Q: Which surface of the target, a four-helix bundle protein from Bacteroidota, does this nanobody cover?

Target: MSRSKNEYSIMKDLEVKTYNFAVQGIGLIKSLEKEFPELVNNDLKQSMGSVSINFIDALNAQENEDFAKNIKACYANTQKSAELLHSLGVIENKTLEEQRLLLINDSKNMIDKLDSIISKLIY

Starting nanobody: QVQLVESGGGLVQVGGSLRLSCVVSGSVSNLLAVGWYRQAPGKRREMVADIMLGFRPDYAGSVKGRFTISRDNAKKTSYLQMNNVKPEDTGVYYCRLIFYGDYWGQGTQVTVSS

Predicted structure:
């Protein structure tokens, strides 16, 4: 299997994963704003929202450097999201806690895939 | 609606050179991932080369060092430079635009003669 086919497959998977992360992230944040507003902070909202935006901007890049820059931004914001989700601690609502753990797990999977892509970038 | 048109095929002598072009039209913002494939009579269509934005090009072992894939996003065009061609390079060459759907051109015939 060619190297470009493998990168293509990873990029297609990340397109789905970053979109789902944004949708699920918005859902968690809205629920937290209602029940645990003290847990919501601008850094978490910004980093989670930026993940999908960074990936979309990479897909629309015209030059290799812009592609690489946006992939790396996506990676950084995914890492920050995982750290901030972890720092919330256990949420005293079982459904929201399951959503938090799911998002942490999804972010770790995306981080692994993004790391693989970054290791092969020519910038 | 996306359309891919290959050109530049034809008859070429063994050891010669040929440059194929693939012009993409329609609603795409860039050529994120482009591939060139070929099909010889009685054989499966095989990957020849591909290029994805941000990465080094990839080549089939049989063409490595002889063929070069490139892309010009401003012109929405991919090129396949074929050097030192061999009889086994004979076939119909197709370009493929992958990421925003799976689009193929109609193909251009390359015939390598002695």

A: It covers the target's N-terminal stretch through E15, the segment from A58 to F67, and the C-terminal end around I122. Numbering is sequential along each chain, with no antibody scheme. All structures and binding effects here are model predictions, not experimental findings.

Q: Trial 1 changes the nanobody's CDR2, with G to L at position 54 and F to K at position 55. Is it expected to keep, gain or lose binding?

A: It is likely to lose a great deal, and no reliable pose emerges. G54's backbone hydrogen-bonds to target N64 and I122, while F55 lies against target E7, F67, I117, K120 and L121. Leucine may crowd the loop, and lysine probably suits that largely nonpolar pocket poorly.

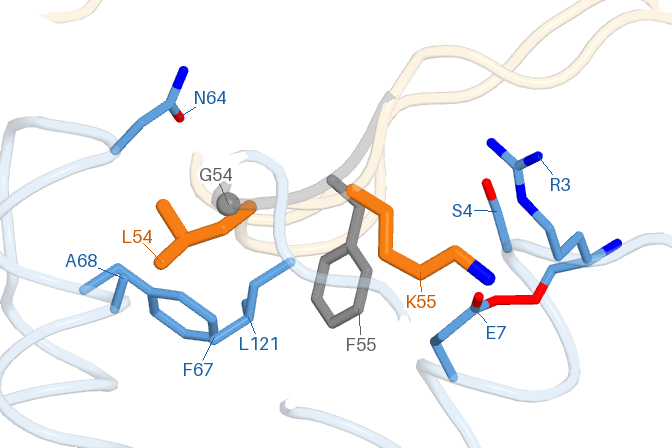
Positions 54 (G to L) and 55 (F to K) are overlaid on the earlier pose near target N64, F67 and L121, with old side chains gray, new ones orange and target residues blue. These views use one predicted model apiece and draw its polar contacts as dashes; some don't hold up in repeat predictions, and the text doesn't count them.

Q: Trial 2 has G to Q at position 54 and P to E at position 57. Is that expected to enhance or reduce affinity?

A: Expected to reduce it sharply, leaving the pose uncertain. P57 only grazes target R3, so losing glycine's flexibility is a plausible cause, though proline may also shape the loop.

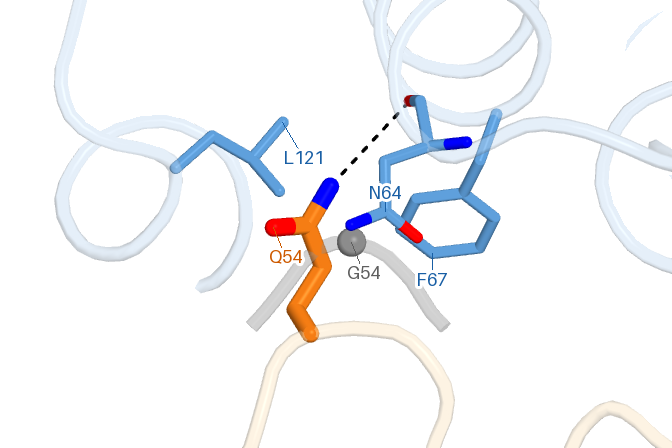
G to Q at position 54 is shown with target N64, F67 and L121.

Q: In the model, does trial 3, N to R at position 30 and R to D at position 56, tighten or loosen the complex?

A: It loosens the modelled complex greatly, with no dependable pose. N30 in CDR1 hydrogen-bonds to the backbone of target L59 and A61, which a long arginine may be unable to do. R56 rests on target I122, where a short, charged aspartate would offer little. Either could be responsible.

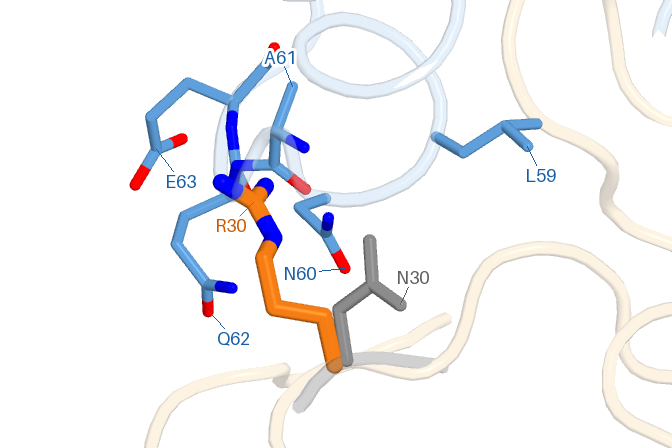
N to R at position 30 is overlaid on the earlier pose beside target L59 to E63.

Q: What is predicted for binding in trial 4, R to Y at position 56 and I to L at position 98?

A: A large gain, making this the best design so far. Y56 still rests on target I122 but drops arginine's backbone hydrogen bond to target R3. L98 in CDR3 keeps the contact with target Y8 and adds a backbone hydrogen bond to it. Neither mutation can be credited alone.

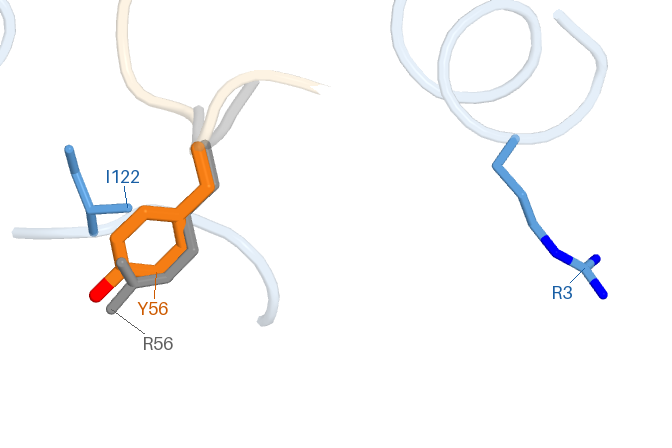
R to Y at position 56 is shown with target R3 and I122.

Q: Should trial 5, A to Y at position 33, enhance or reduce affinity?

A: The prediction is a steep reduction, without a trustworthy pose. A33 in CDR1 only brushes target Y8, and a bulky ring may not fit in this version of the interface.

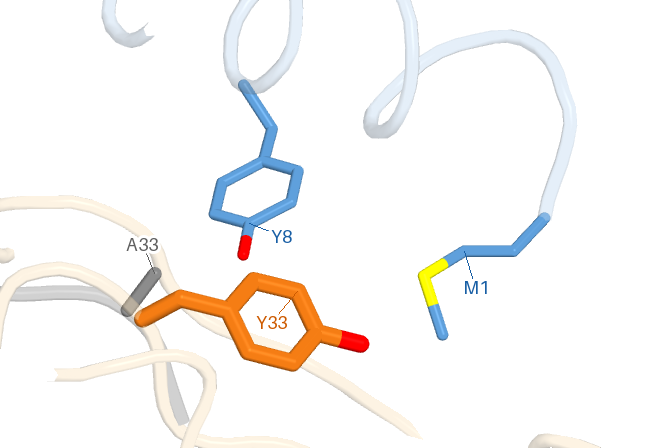
A to Y at position 33 is overlaid on the earlier pose near target M1 and Y8.

Q: Trial 6 pairs A to Y at position 33 with F to G at position 99. Is the modelled complex tighter or looser?

A: Far looser in the model, and again no pose is convincing. F99 in CDR3 spans target Y8, M11, K12, E15 and L59, and glycine leaves no side chain to cover them. Since Y33 alone does as badly, the cost of removing F99 is unclear.

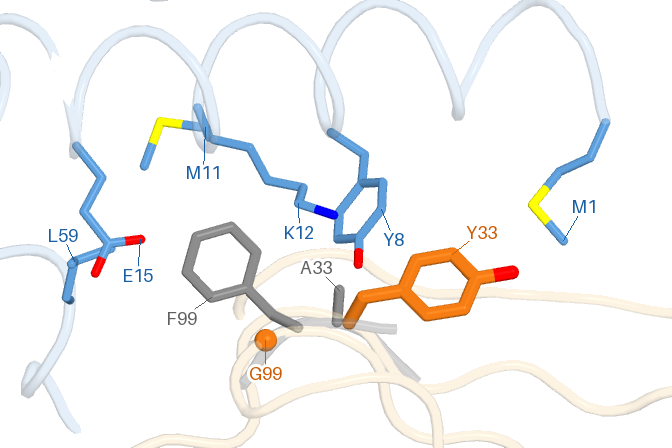
Positions 33 (A to Y) and 99 (F to G) are overlaid on the earlier pose near target Y8, M11 and L59.

Q: Is trial 7, Y to K at position 56 and L to Q at position 98, likely to keep, gain or lose binding?

A: Likely to gain, and both mutations carry forward. K56 stays against target I122 and Q98 against target Y8, though the backbone bond at position 98 goes. F99 gains a backbone hydrogen bond to target K12, while nanobody L32, M52 and Y100 each give up a contact. These shifts do not readily explain the gain.

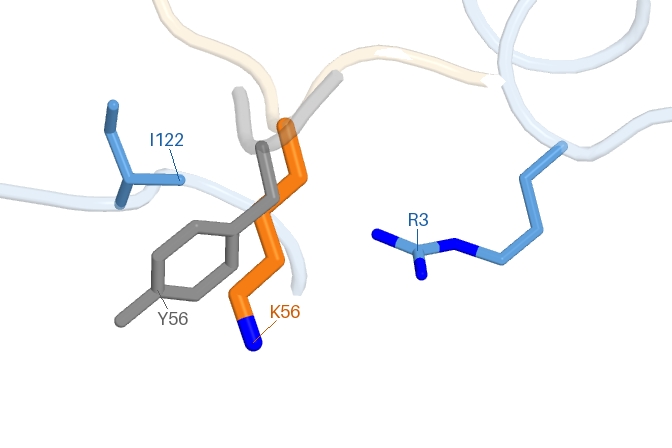
Y to K at position 56 is shown with target R3 and I122.

Q: What effect on affinity is expected from trial 8, L to S at position 32 and F to Y at position 55?

A: A large reduction is expected, and the pose becomes unreliable. L32 is now only lightly in touch with target L59 and F67. Tyrosine would push a hydroxyl into F55's largely nonpolar pocket, which may be costly, although serine could also unsettle CDR1.

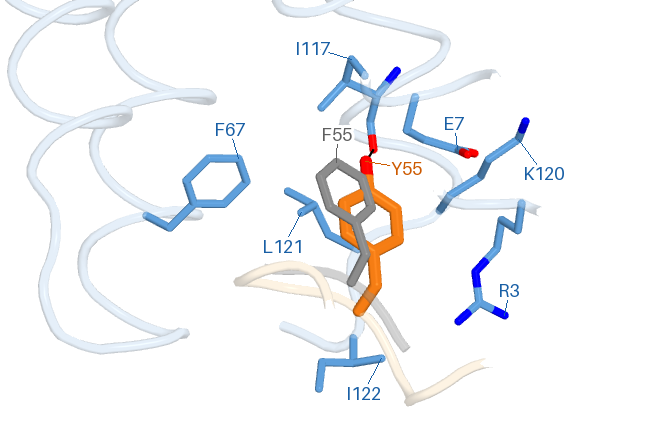
F to Y at position 55 is shown among target E7, F67, I117, K120 and L121.

Q: Does trial 9, Y to M at position 100, tighten or loosen the modelled complex?

A: It loosens it in the model. Both side chains lie against target L59, so the contacts offer no clear reason. The rigid ring may support CDR3 better than flexible methionine.

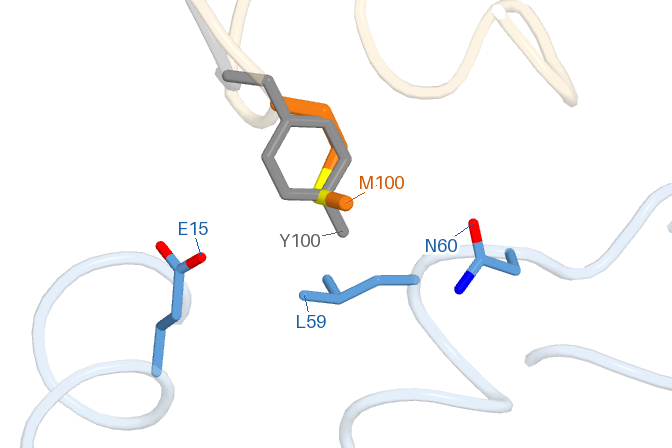
Y to M at position 100 is shown with target E15, L59 and N60.

Q: Trial 10 makes S to N at position 29 and G to I at position 54. How should binding respond?

A: A heavy loss is predicted, with no settled pose. S29 hydrogen-bonds to target N60 and Q62, and asparagine may alter that fit. Branched isoleucine could also distort the backbone through which G54 meets the target.

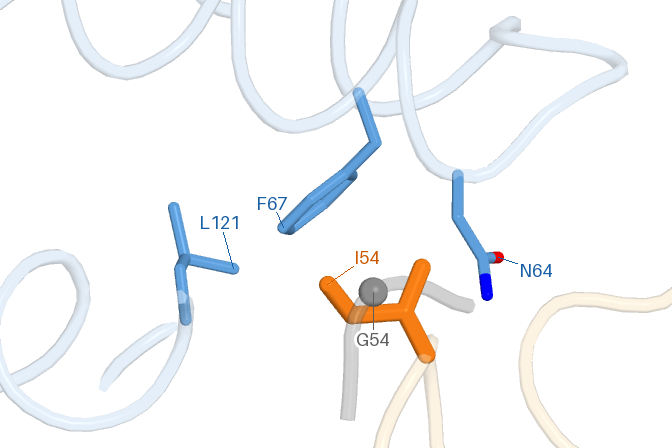
G to I at position 54 is shown with target N64, F67 and L121.

Q: Is trial 11, G to A at position 54 and D to E at position 58, expected to be affinity-enhancing or affinity-reducing?

A: Expected to be strongly reducing, with the pose in doubt. Even a methyl group may be too much at position 54. However, D58 hydrogen-bonds to target S2, and the longer glutamate could miss it.

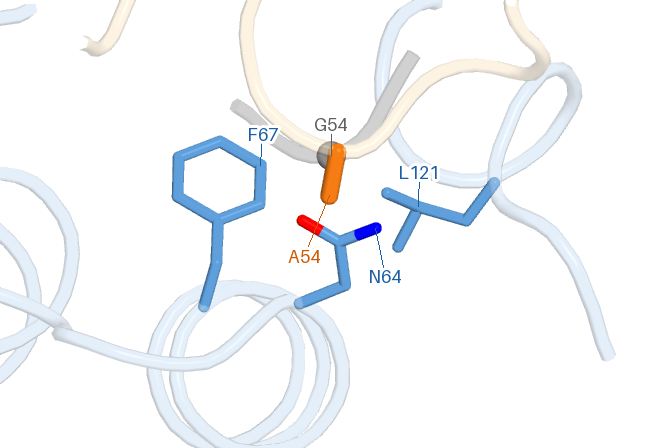
G to A at position 54 is shown with target N64, F67 and L121.

Q: Does the model give a tighter or looser complex for trial 12, D to L at position 50?

A: It predicts a looser one. D50 in CDR2 hydrogen-bonds to target S4. Leucine still touches that serine but has no polar group to pair with it, which probably accounts for the loss.

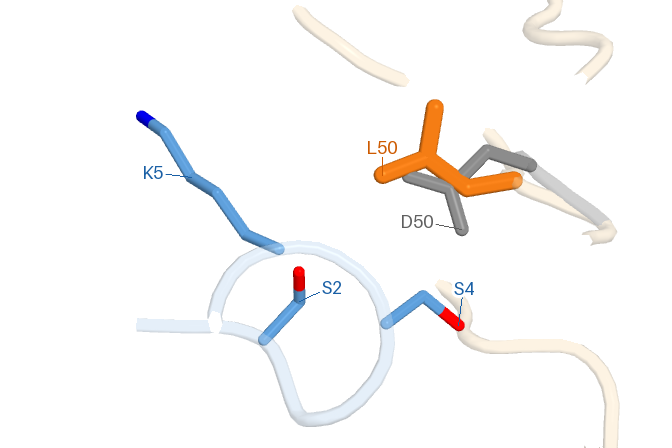
D to L at position 50 is shown with target S2, S4 and K5.

Q: Would trial 13, G to L at position 54 and K to R at position 56, be expected to gain or lose binding?

A: It is likely to lose much of it, and yields no credible pose. Arginine already rests on target I122 in the starting design, so suspicion falls mainly on leucine disrupting G54's backbone bonds.

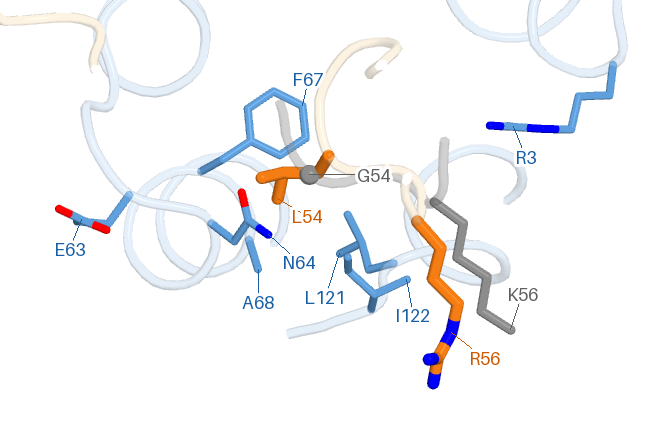
Positions 54 (G to L) and 56 (K to R) are shown near target N64, F67 and I122.

Q: Trial 14 combines A to Y at position 33 with K to R at position 56. Is it predicted to enhance or reduce affinity?

A: Predicted to enhance it, so this becomes the best design so far. Y33 now lies across target S4, K5 and Y8, filling space alanine leaves empty, while R56 makes only glancing contacts. The same tyrosine fares badly in trial 5, alongside Y56 and L98, so its value appears to depend on the residues at those positions.

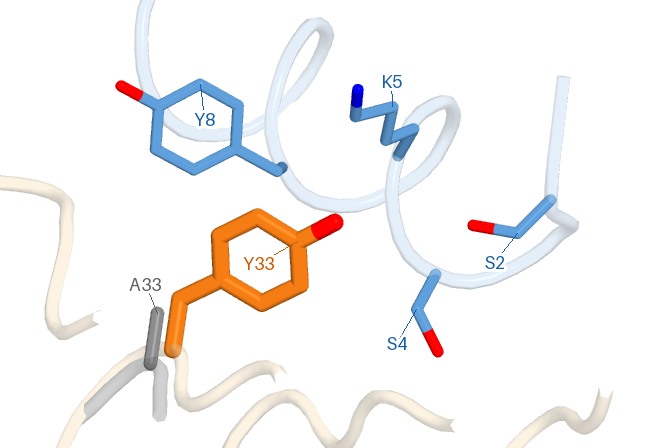
A to Y at position 33 is shown with target S2, S4, K5 and Y8.

Q: In the model, does trial 15, L to F at position 53 and D to E at position 58, tighten or loosen the complex?

A: It loosens the modelled complex. F53 in CDR2 keeps leucine's contacts with target E63 and F67, and trades A61 for Q62 and N64. E58 holds no lasting contact, whereas D58 touches target S2 and hydrogen-bonds to the backbone of R3.

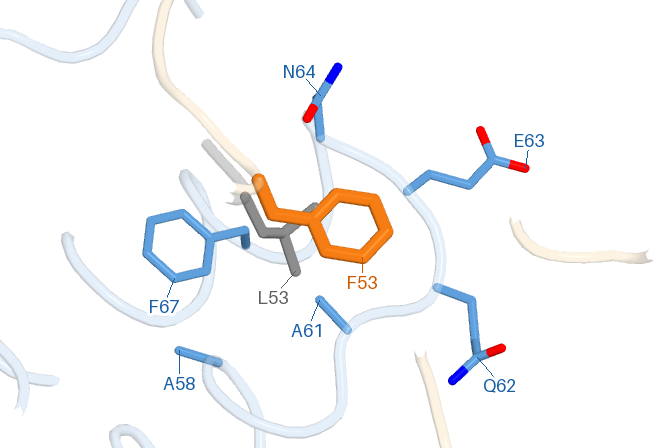
L to F at position 53 is shown with target A61 to N64 and F67.

Q: Is trial 16, L to F at position 53 alone, expected to keep, gain or lose binding?

A: Likely to gain, and the mutation stays. The ring retains target A61, E63 and F67 and adds N64, plausibly filling the site better than leucine. Nanobody F55 also reaches target M11. The comparison points to E58 as the liability in trial 15.

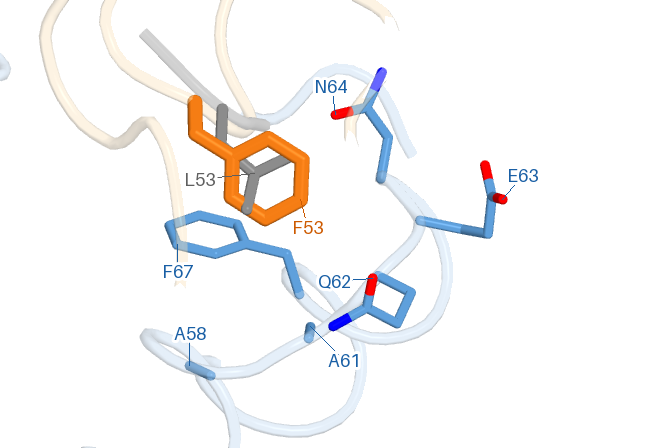
L to F at position 53 is shown with target A58, A61, E63, N64 and F67.

Q: Which design is best overall?

A: The one from trial 16, predicted to bind far better than the start, with a confidently modelled interface. It carries Y33, F53 and Q98, and position 56 is back to arginine.

Final nanobody: QVQLVESGGGLVQVGGSLRLSCVVSGSVSNLLYVGWYRQAPGKRREMVADIMFGFRPDYAGSVKGRFTISRDNAKKTSYLQMNNVKPEDTGVYYCRLQFYGDYWGQGTQVTVSS

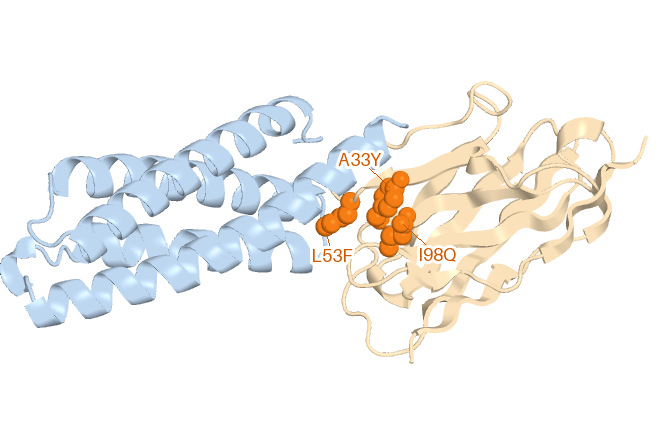
The final complex shows the target in pale blue and the nanobody in pale orange, with side chains that differ from the start as orange spheres.

Q: What does this target want from a binder?

A: The predictions favor aromatic rings over its nonpolar patches. Nanobody F53 and F55 flank target F67, F99 covers the helix around target M11, and Y33 meets target Y8 when accompanied by R56 and Q98. Tyrosine is preferred to methionine at position 100. Short polar side chains suit the edges: aspartate at positions 50 and 58 for the target's N-terminus and, less certainly, S29 and N30 near target N60.

The predictions argue against leucine at position 50, glutamate at 58, and polar groups at 55. They also favor keeping G54, since every variant replacing it fares far worse. The evidence at 54 and 55 is indirect, because those changes always come with a second mutation.